The target is the response regulatory domain of the rice two-component response regulator ORR29: SAMVIDEDKCHADSTSYMLSAELNFSVTVFTSPIKALDFLQNHAEGVDLVLADVHMEEMNGFDFLKVARELHKSIQVIMMSTETTMYTMKRCVKLGAQFLVNKPLDAGTIKNLWQYVD

The starting binder is a nanobody: QVQLVESGGGLVQPGGSLRLSCAASGFTISDYRMGWFRQDPGKEREFVAALNWNDGSTAYADSVKGRFTISRDNAKNTLYLQMNNPKPEDTAVYYCARGPPGVSGVQRVFFIYWGQGTQVTVSS

This is the structural model for those sequences.
């Protein structure tokens, strides 16, 4: 199953729909990274893939990544950003993310994500 | 195996003092952000104090500033909470917690490993 964390409800729902429609994932959506981390503390074994926004008001996406990876070492985290500069990419990889993808996500990008769930 | 074991709780008079200890095993305590939280039955765990990796900078909840002091002994791999001038409102189960380095937030979700807790009761 997959988890989507994006404070923009419309973007979160769009991402969730595409993951369900294109990859037949069971998707849980959070608009609060704090609530997402609380969920992971109790349900980590059921989550294979996380898509999380880099830029969130409640919590920096990089802080989210650090805590999520510490909670569940095997979880695959993909960061999402409207800014995909080399600096942001290098920072994501250094902190253990699998990819940084550009928002808004397109179907081609979504279809490539199945590799992280099997 | 990461393990945190709290001790030192008990009954204390208002205005007295009590020192809580948290013995850590499976990791080096100075490499991580460490914290103390407390909890009343039926409520969420409440932040009390944190001690950062390496430089040991600290953060405190407003309700305990000036009265409680967090510290560590790296040689004993042990975290402490010195509770001076405790008040009845400080009565709670106190938990030692570990969070990752590089994250300085004080919310419960930033701390991943937890001890079993030690009861502190401040008589009224």
């Amino acid at each position: 199953s997959a988890m989507v964390i994006d404070e923009d409800k419309c973007h979160a729902d769009s991402t969730s729909y595409m993951l369900s429609a294109e990859l037949n994932f069971s998707v849980t959506v959070f608009t609060s990274p704090i609530k997402a981390l609380d969920f992971l503390q109790n349900h980590a074994e059921g989550v294979d893939l996380v898509l999380a926004d880099v830029h969130m008001e409640e919590m920096n996406g990089f802080d989210f990544l650090k805590v999520a990876r510490e909670l569940h070492k095997s979880i695959q985290v993909i960061m999402m950003s409207t800014e995909t500069t080399m600096y942001t990419m290098k920072r994501c990889v250094k902190l253990g993310a699998q990819f940084l993808v550009n928002k808004p996500l397109d179907a081609g990008t979504i279809k490539n994500l199945w590799q992280y769930v099997d | 195996q990461v393990q945190l074991v709290e001790s030192g709780g008990g009954l204390v008079q208002p205005g007295g003092s009590l020192r809580l200890s948290c013995a850590a095993s499976g990791f080096t305590i100075s490499d991580y952000r460490m914290g103390w939280f407390r909890q009343d039955p039926g409520k969420e765990r409440e932040f009390v104090a944190a001690l950062n990796w390496n430089d040991g900078s600290t953060a405190y909840a407003d309700s305990v500033k000036g009265r409680f002091t967090i510290s560590r002994d790296n040689a004993k791999n042990t975290l402490y909470l010195q509770m001076n001038n405790p008040k009845p409102e400080d009565t709670a189960v106190y938990y030692c917690a570990r969070g990752p380095p590089g994250v300085s937030g004080v919310q419960r979700v930033f701390f991943i490993y937890w001890g079993q807790g030690t009861q502190v009761t401040v008589s009224s």

The site is mostly helical. The target's Ile34, Leu37, Val67 and Leu71, along with Met59 in a loop, offer nonpolar surface, while Asp38, Gln41, Asp63, Lys66 and Glu70 supply polar and charged groups. The nanobody meets it with its CDR3 loop, where every substitution below sits. Numbering is sequential along each chain, not an antibody scheme. All structures and binding effects here are computed predictions, not measurements.

Problem: What does Gly102→Ala + Phe110→Trp do to the starting design?

Solution: Predicted binding is greatly reduced. Gly102 normally hydrogen-bonds through its backbone to the target's Lys66, and Phe110 rests against the target's Met59 and Val67. This candidate cannot be placed reliably. Both substitutions add bulk, so either could be crowding the interface.

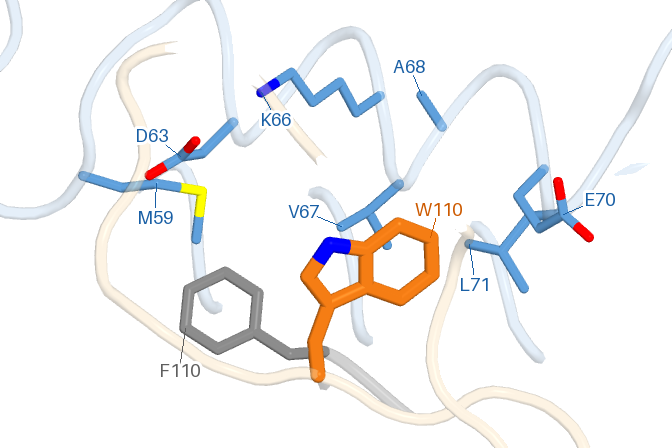
Phe110→Trp laid onto the earlier pose near target Met59 and Val67, with the old side chain gray, the new one orange and target residues blue. Dashes in these pictures mark polar contacts in a single prediction; some don't hold up in repeat predictions, and the text doesn't count them.

Problem: How does Arg108→Trp fare?

Solution: It sharply reduces predicted binding. Arg108 forms a salt bridge with the target's Asp38 and a hydrogen bond with its Gln41. Tryptophan has no positive charge to offer the aspartate, which may be why no dependable pose emerges.

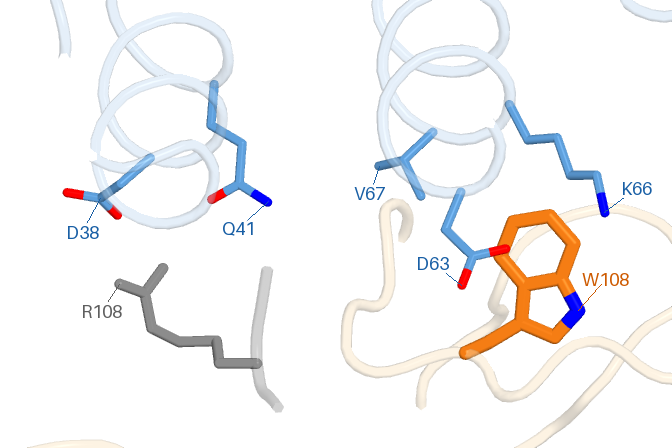
Arg108→Trp laid onto the earlier pose, with target Asp38 and Gln41.

Problem: What comes of Tyr113→Lys?

Solution: Predicted binding is reduced. Tyr113 only grazes the target's Glu70, and lysine, despite its complementary charge, finds no lasting partner. The binder's Gln107 also loses contact with the target's Ile34, hinting that the loop shifts. The starting design remains the working design.

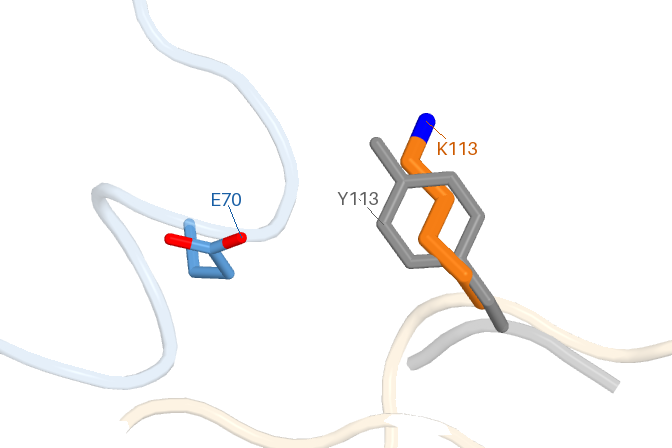
Tyr113→Lys, with target Glu70.

Problem: What is the effect of Val109→Leu?

Solution: The result is greatly reduced predicted binding. Val109 nestles against the target's Ile34, Leu37 and Asp38, whereas the leucine version has no trustworthy pose. Both residues are hydrophobic, so shape probably matters: leucine is longer and branches farther from the backbone.

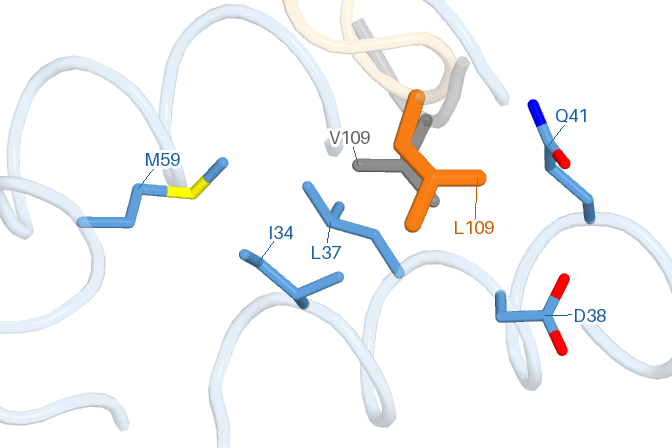
Val109→Leu, with target Ile34, Leu37 and Asp38.

Problem: How does the binder respond to Pro100→Ala?

Solution: Predicted binding is improved. Alanine keeps proline's contacts with the target's Val67 and Glu70. Meanwhile, the binder's Pro101 comes to rest against that glutamate and Tyr113 gains a hydrogen bond to it, although Val109 loses touch with the target's Asp38. Removing proline's ring may free the backbone to settle around Glu70. This candidate becomes the working design.

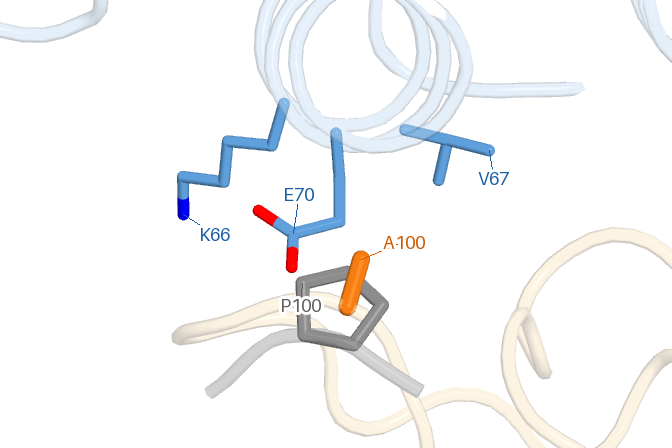
Pro100→Ala, with target Lys66, Val67 and Glu70.

Problem: What happens with Val106→Thr + Phe110→Leu?

Solution: Relative to the working design, predicted binding is reduced. Neither valine nor threonine at 106 holds a steady contact with the target. Leu110 still reaches the target's Met59 but loses phenylalanine's contact with Val67. The smaller side chain may cover this nonpolar patch less well, though an indirect effect of Thr106 cannot be excluded.

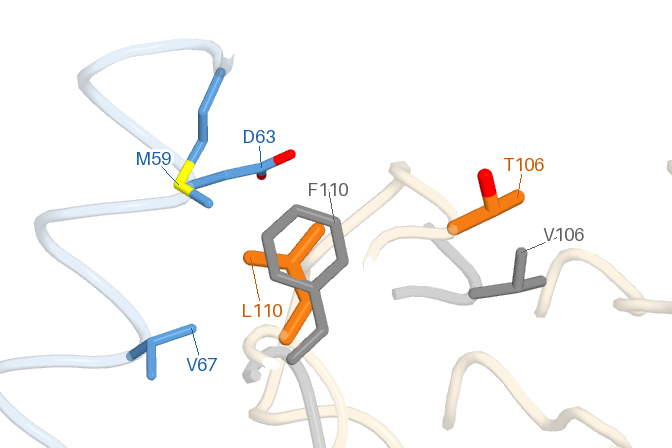
Phe110→Leu and Val106→Thr, with target Met59, Asp63 and Val67.

Problem: Where does Gly102→Lys lead?

Solution: To greatly reduced predicted binding, with no convincing placement on the target. Glycine brings its backbone close enough to hydrogen-bond with the target's Lys66. A lysine here may lack room, restrict the loop's shape or repel that positive neighbour.

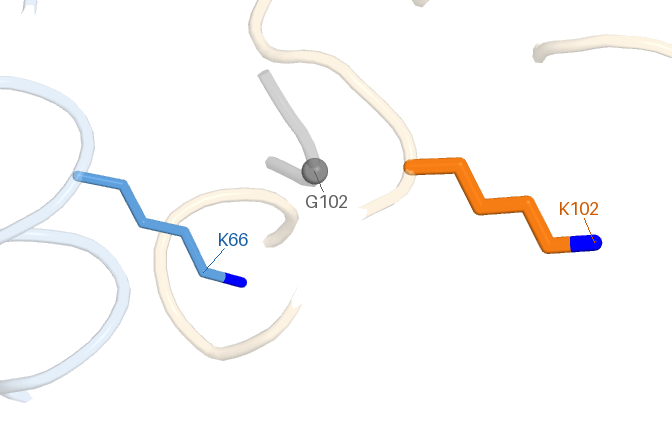
Gly102→Lys laid onto the earlier pose, with target Lys66.

Problem: How does Val109→Ala + Ile112→Phe turn out?

Solution: Predicted binding is sharply reduced. In the working design, Val109 lies against the target's Ile34 and Leu37, and Ile112 against its Glu70 and Leu71. Alanine could leave a gap and phenylalanine could be too bulky, but with both changed and no reliable pose, their effects cannot be separated.

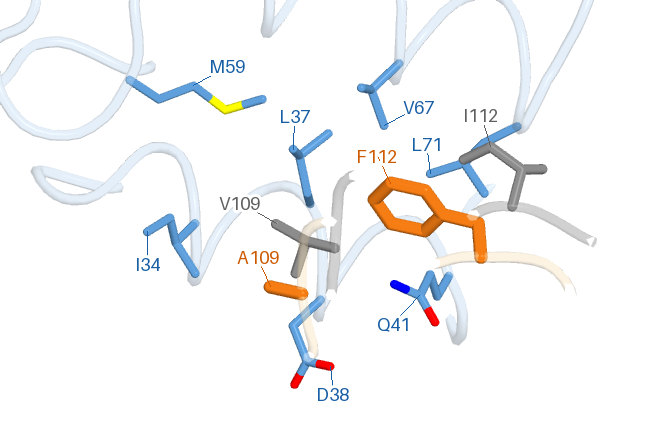
Ile112→Phe and Val109→Ala, with target Ile34, Leu37, Val67 and Leu71.

Problem: What does Phe110→Gly do?

Solution: This substitution greatly reduces predicted binding and leaves the pose uncertain. It removes the ring that covers the target's Met59 and Val67, and it loosens the backbone. Because it comes alone, it shows that the modelled interface depends on position 110, probably for nonpolar packing.

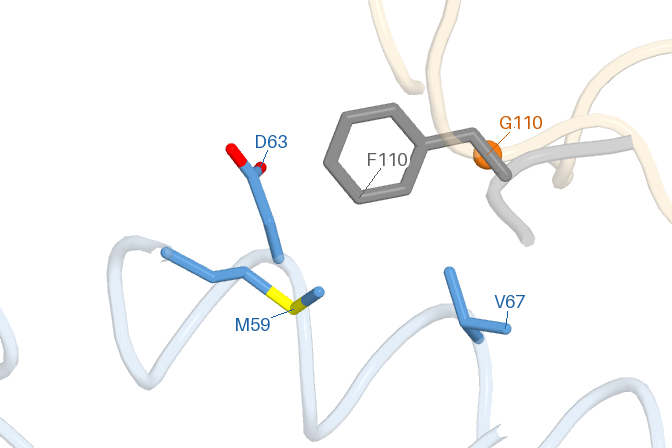
Phe110→Gly laid onto the earlier pose, with target Met59, Asp63 and Val67.

Problem: What follows from Val103→Ser?

Solution: Predicted binding ends up much reduced, and the binder finds no dependable position. Val103 sits against the target's Asp63 and Lys66. Serine might seem suited to charged neighbours, but their side chains also contain carbon segments, which valine probably fits more snugly.

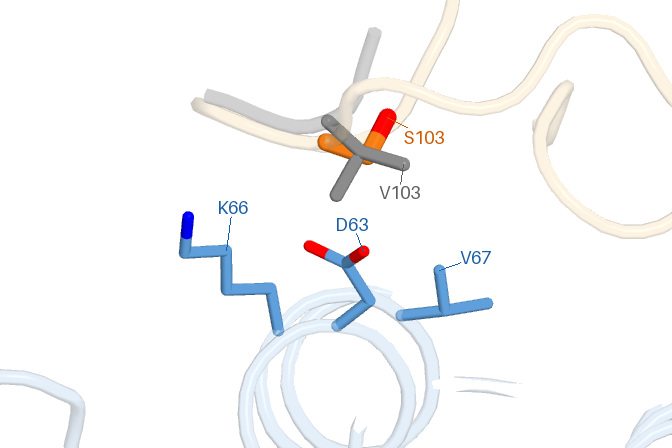
Val103→Ser, with target Asp63, Lys66 and Val67.

Problem: What is the outcome of Pro101→Glu + Gln107→His?

Solution: Together they improve predicted binding. Where Pro101 simply leaned on the target's Glu70, Glu101 makes a backbone hydrogen bond to it. Unlike proline, glutamate has a backbone NH to donate, which may matter more than its like charge. His107 keeps glutamine's contact with the target's Ile34.

There are losses too: the binder's Ala100 no longer touches the target's Glu70, and the hydrogen bonds from Tyr113 to Glu70 and from Arg108 to the target's Gln41 disappear. Neither substitution can be credited alone. Both join Ala100 in the working design.

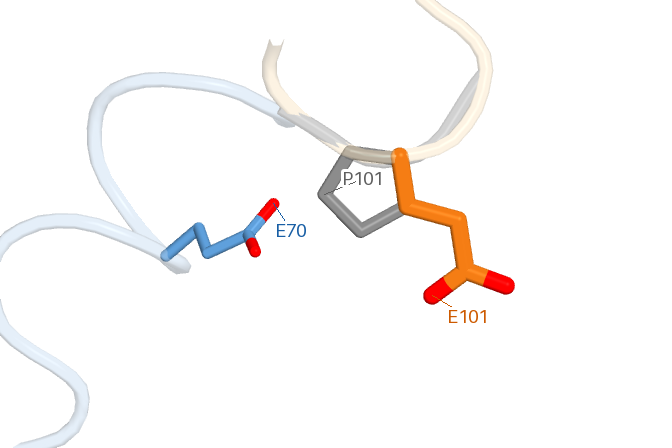
Pro101→Glu, with target Glu70.

Problem: How does Val103→Pro + Phe110→Tyr compare with the working design?

Solution: Its predicted binding is greatly reduced. Val103 contacts the target's Asp63, Lys66 and Val67, but proline only brushes Asp63 and Lys66, and neighbouring Gly102 loses its backbone hydrogen bond to Lys66. Tyr110 touches the target's Met59, as phenylalanine does. This suggests that proline distorts the loop, although tyrosine's added hydroxyl may contribute.

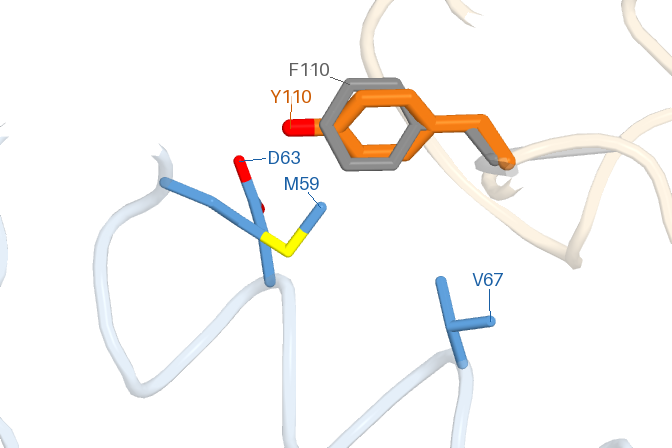
Phe110→Tyr, with target Met59, Asp63 and Val67.

Problem: What results from Arg98→Tyr + Phe110→Ile?

Solution: A large reduction in predicted binding. Tyrosine cannot reproduce Arg98's salt bridge with the target's Glu70, and isoleucine replaces the flat ring beside the target's Met59 with a branched chain. Either could explain why the candidate has no reliable pose.

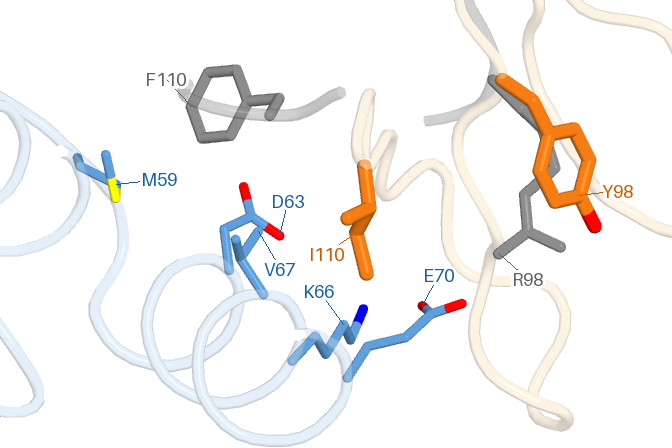
Phe110→Ile and Arg98→Tyr laid onto the earlier pose, with target Met59, Val67 and Glu70.

Problem: What does Val103→Ile + Phe111→Thr bring?

Solution: Predicted binding is strongly reduced, and the placement becomes uncertain. Isoleucine adds a carbon where valine meets the target's Asp63, Lys66 and Val67. Phe111 only skims the target's Gln41, but its ring might support the loop. The contacts do not reveal which change matters.

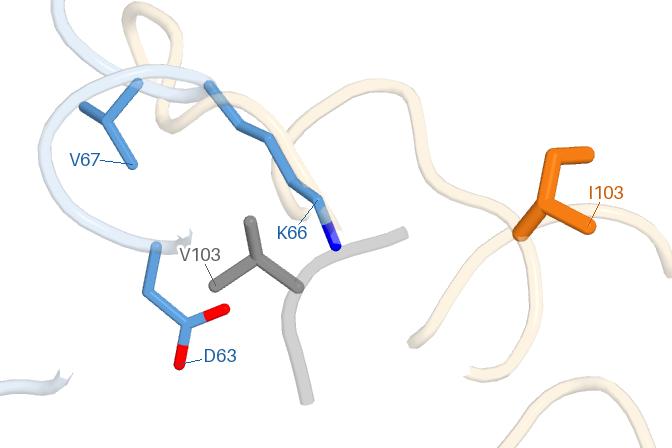
Val103→Ile laid onto the earlier pose, with target Asp63, Lys66 and Val67.

Problem: How does Gly102→Trp + Val109→Trp perform?

Solution: The pair greatly reduces predicted binding and yields no credible pose. Large rings replace the glycine bonded to the target's Lys66 and the valine fitted against its Ile34 and Leu37. Crowding is plausible at both positions, since each also fares poorly with a larger residue introduced alone.

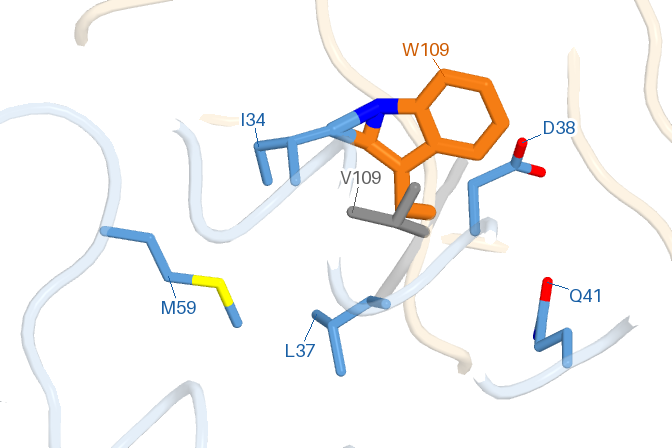
Val109→Trp, with target Ile34, Leu37 and Asp38.

The best design overall carries Pro100→Ala + Pro101→Glu + Gln107→His: QVQLVESGGGLVQPGGSLRLSCAASGFTISDYRMGWFRQDPGKEREFVAALNWNDGSTAYADSVKGRFTISRDNAKNTLYLQMNNPKPEDTAVYYCARGAEGVSGVHRVFFIYWGQGTQVTVSS

Its predicted binding is greatly improved over the start, though confidence in the modelled interface is only moderate.

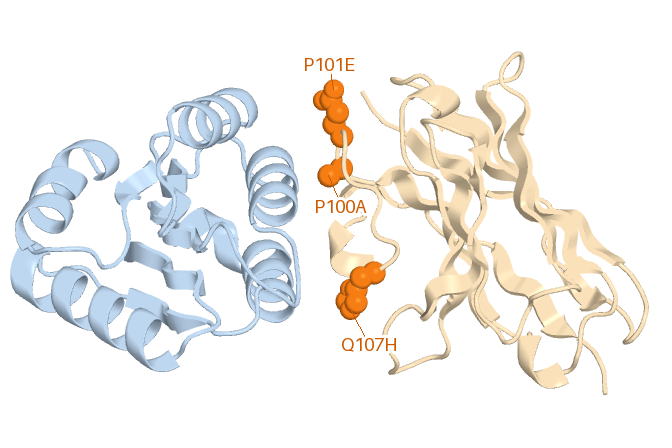
The final complex, with the target pale blue, the binder pale orange and side chains that differ from the start as orange spheres.

What does this target want from a binder? The predictions favor positive charge facing its acidic residues: Arg108 for the target's Asp38 and Arg98 for its Glu70, though Arg98 is only changed in a pair. They also favor closely fitted nonpolar side chains, with Val103 against the target's Asp63, Lys66 and Val67, Val109 against Ile34 and Leu37, Phe110 against Met59, and Ile112 against Val67, Glu70 and Leu71.

Along the binder's loop, they favor alanine at 100, glycine at 102 with its backbone bond to the target's Lys66, and Glu101 and His107 taken together. They argue against adding bulk at 102 or 109, putting serine at 103, stripping the ring from 110 or giving up the charge at 108. The binder's framework Glu44 lies near the target's like-charged Asp38, a possible liability that remains untested.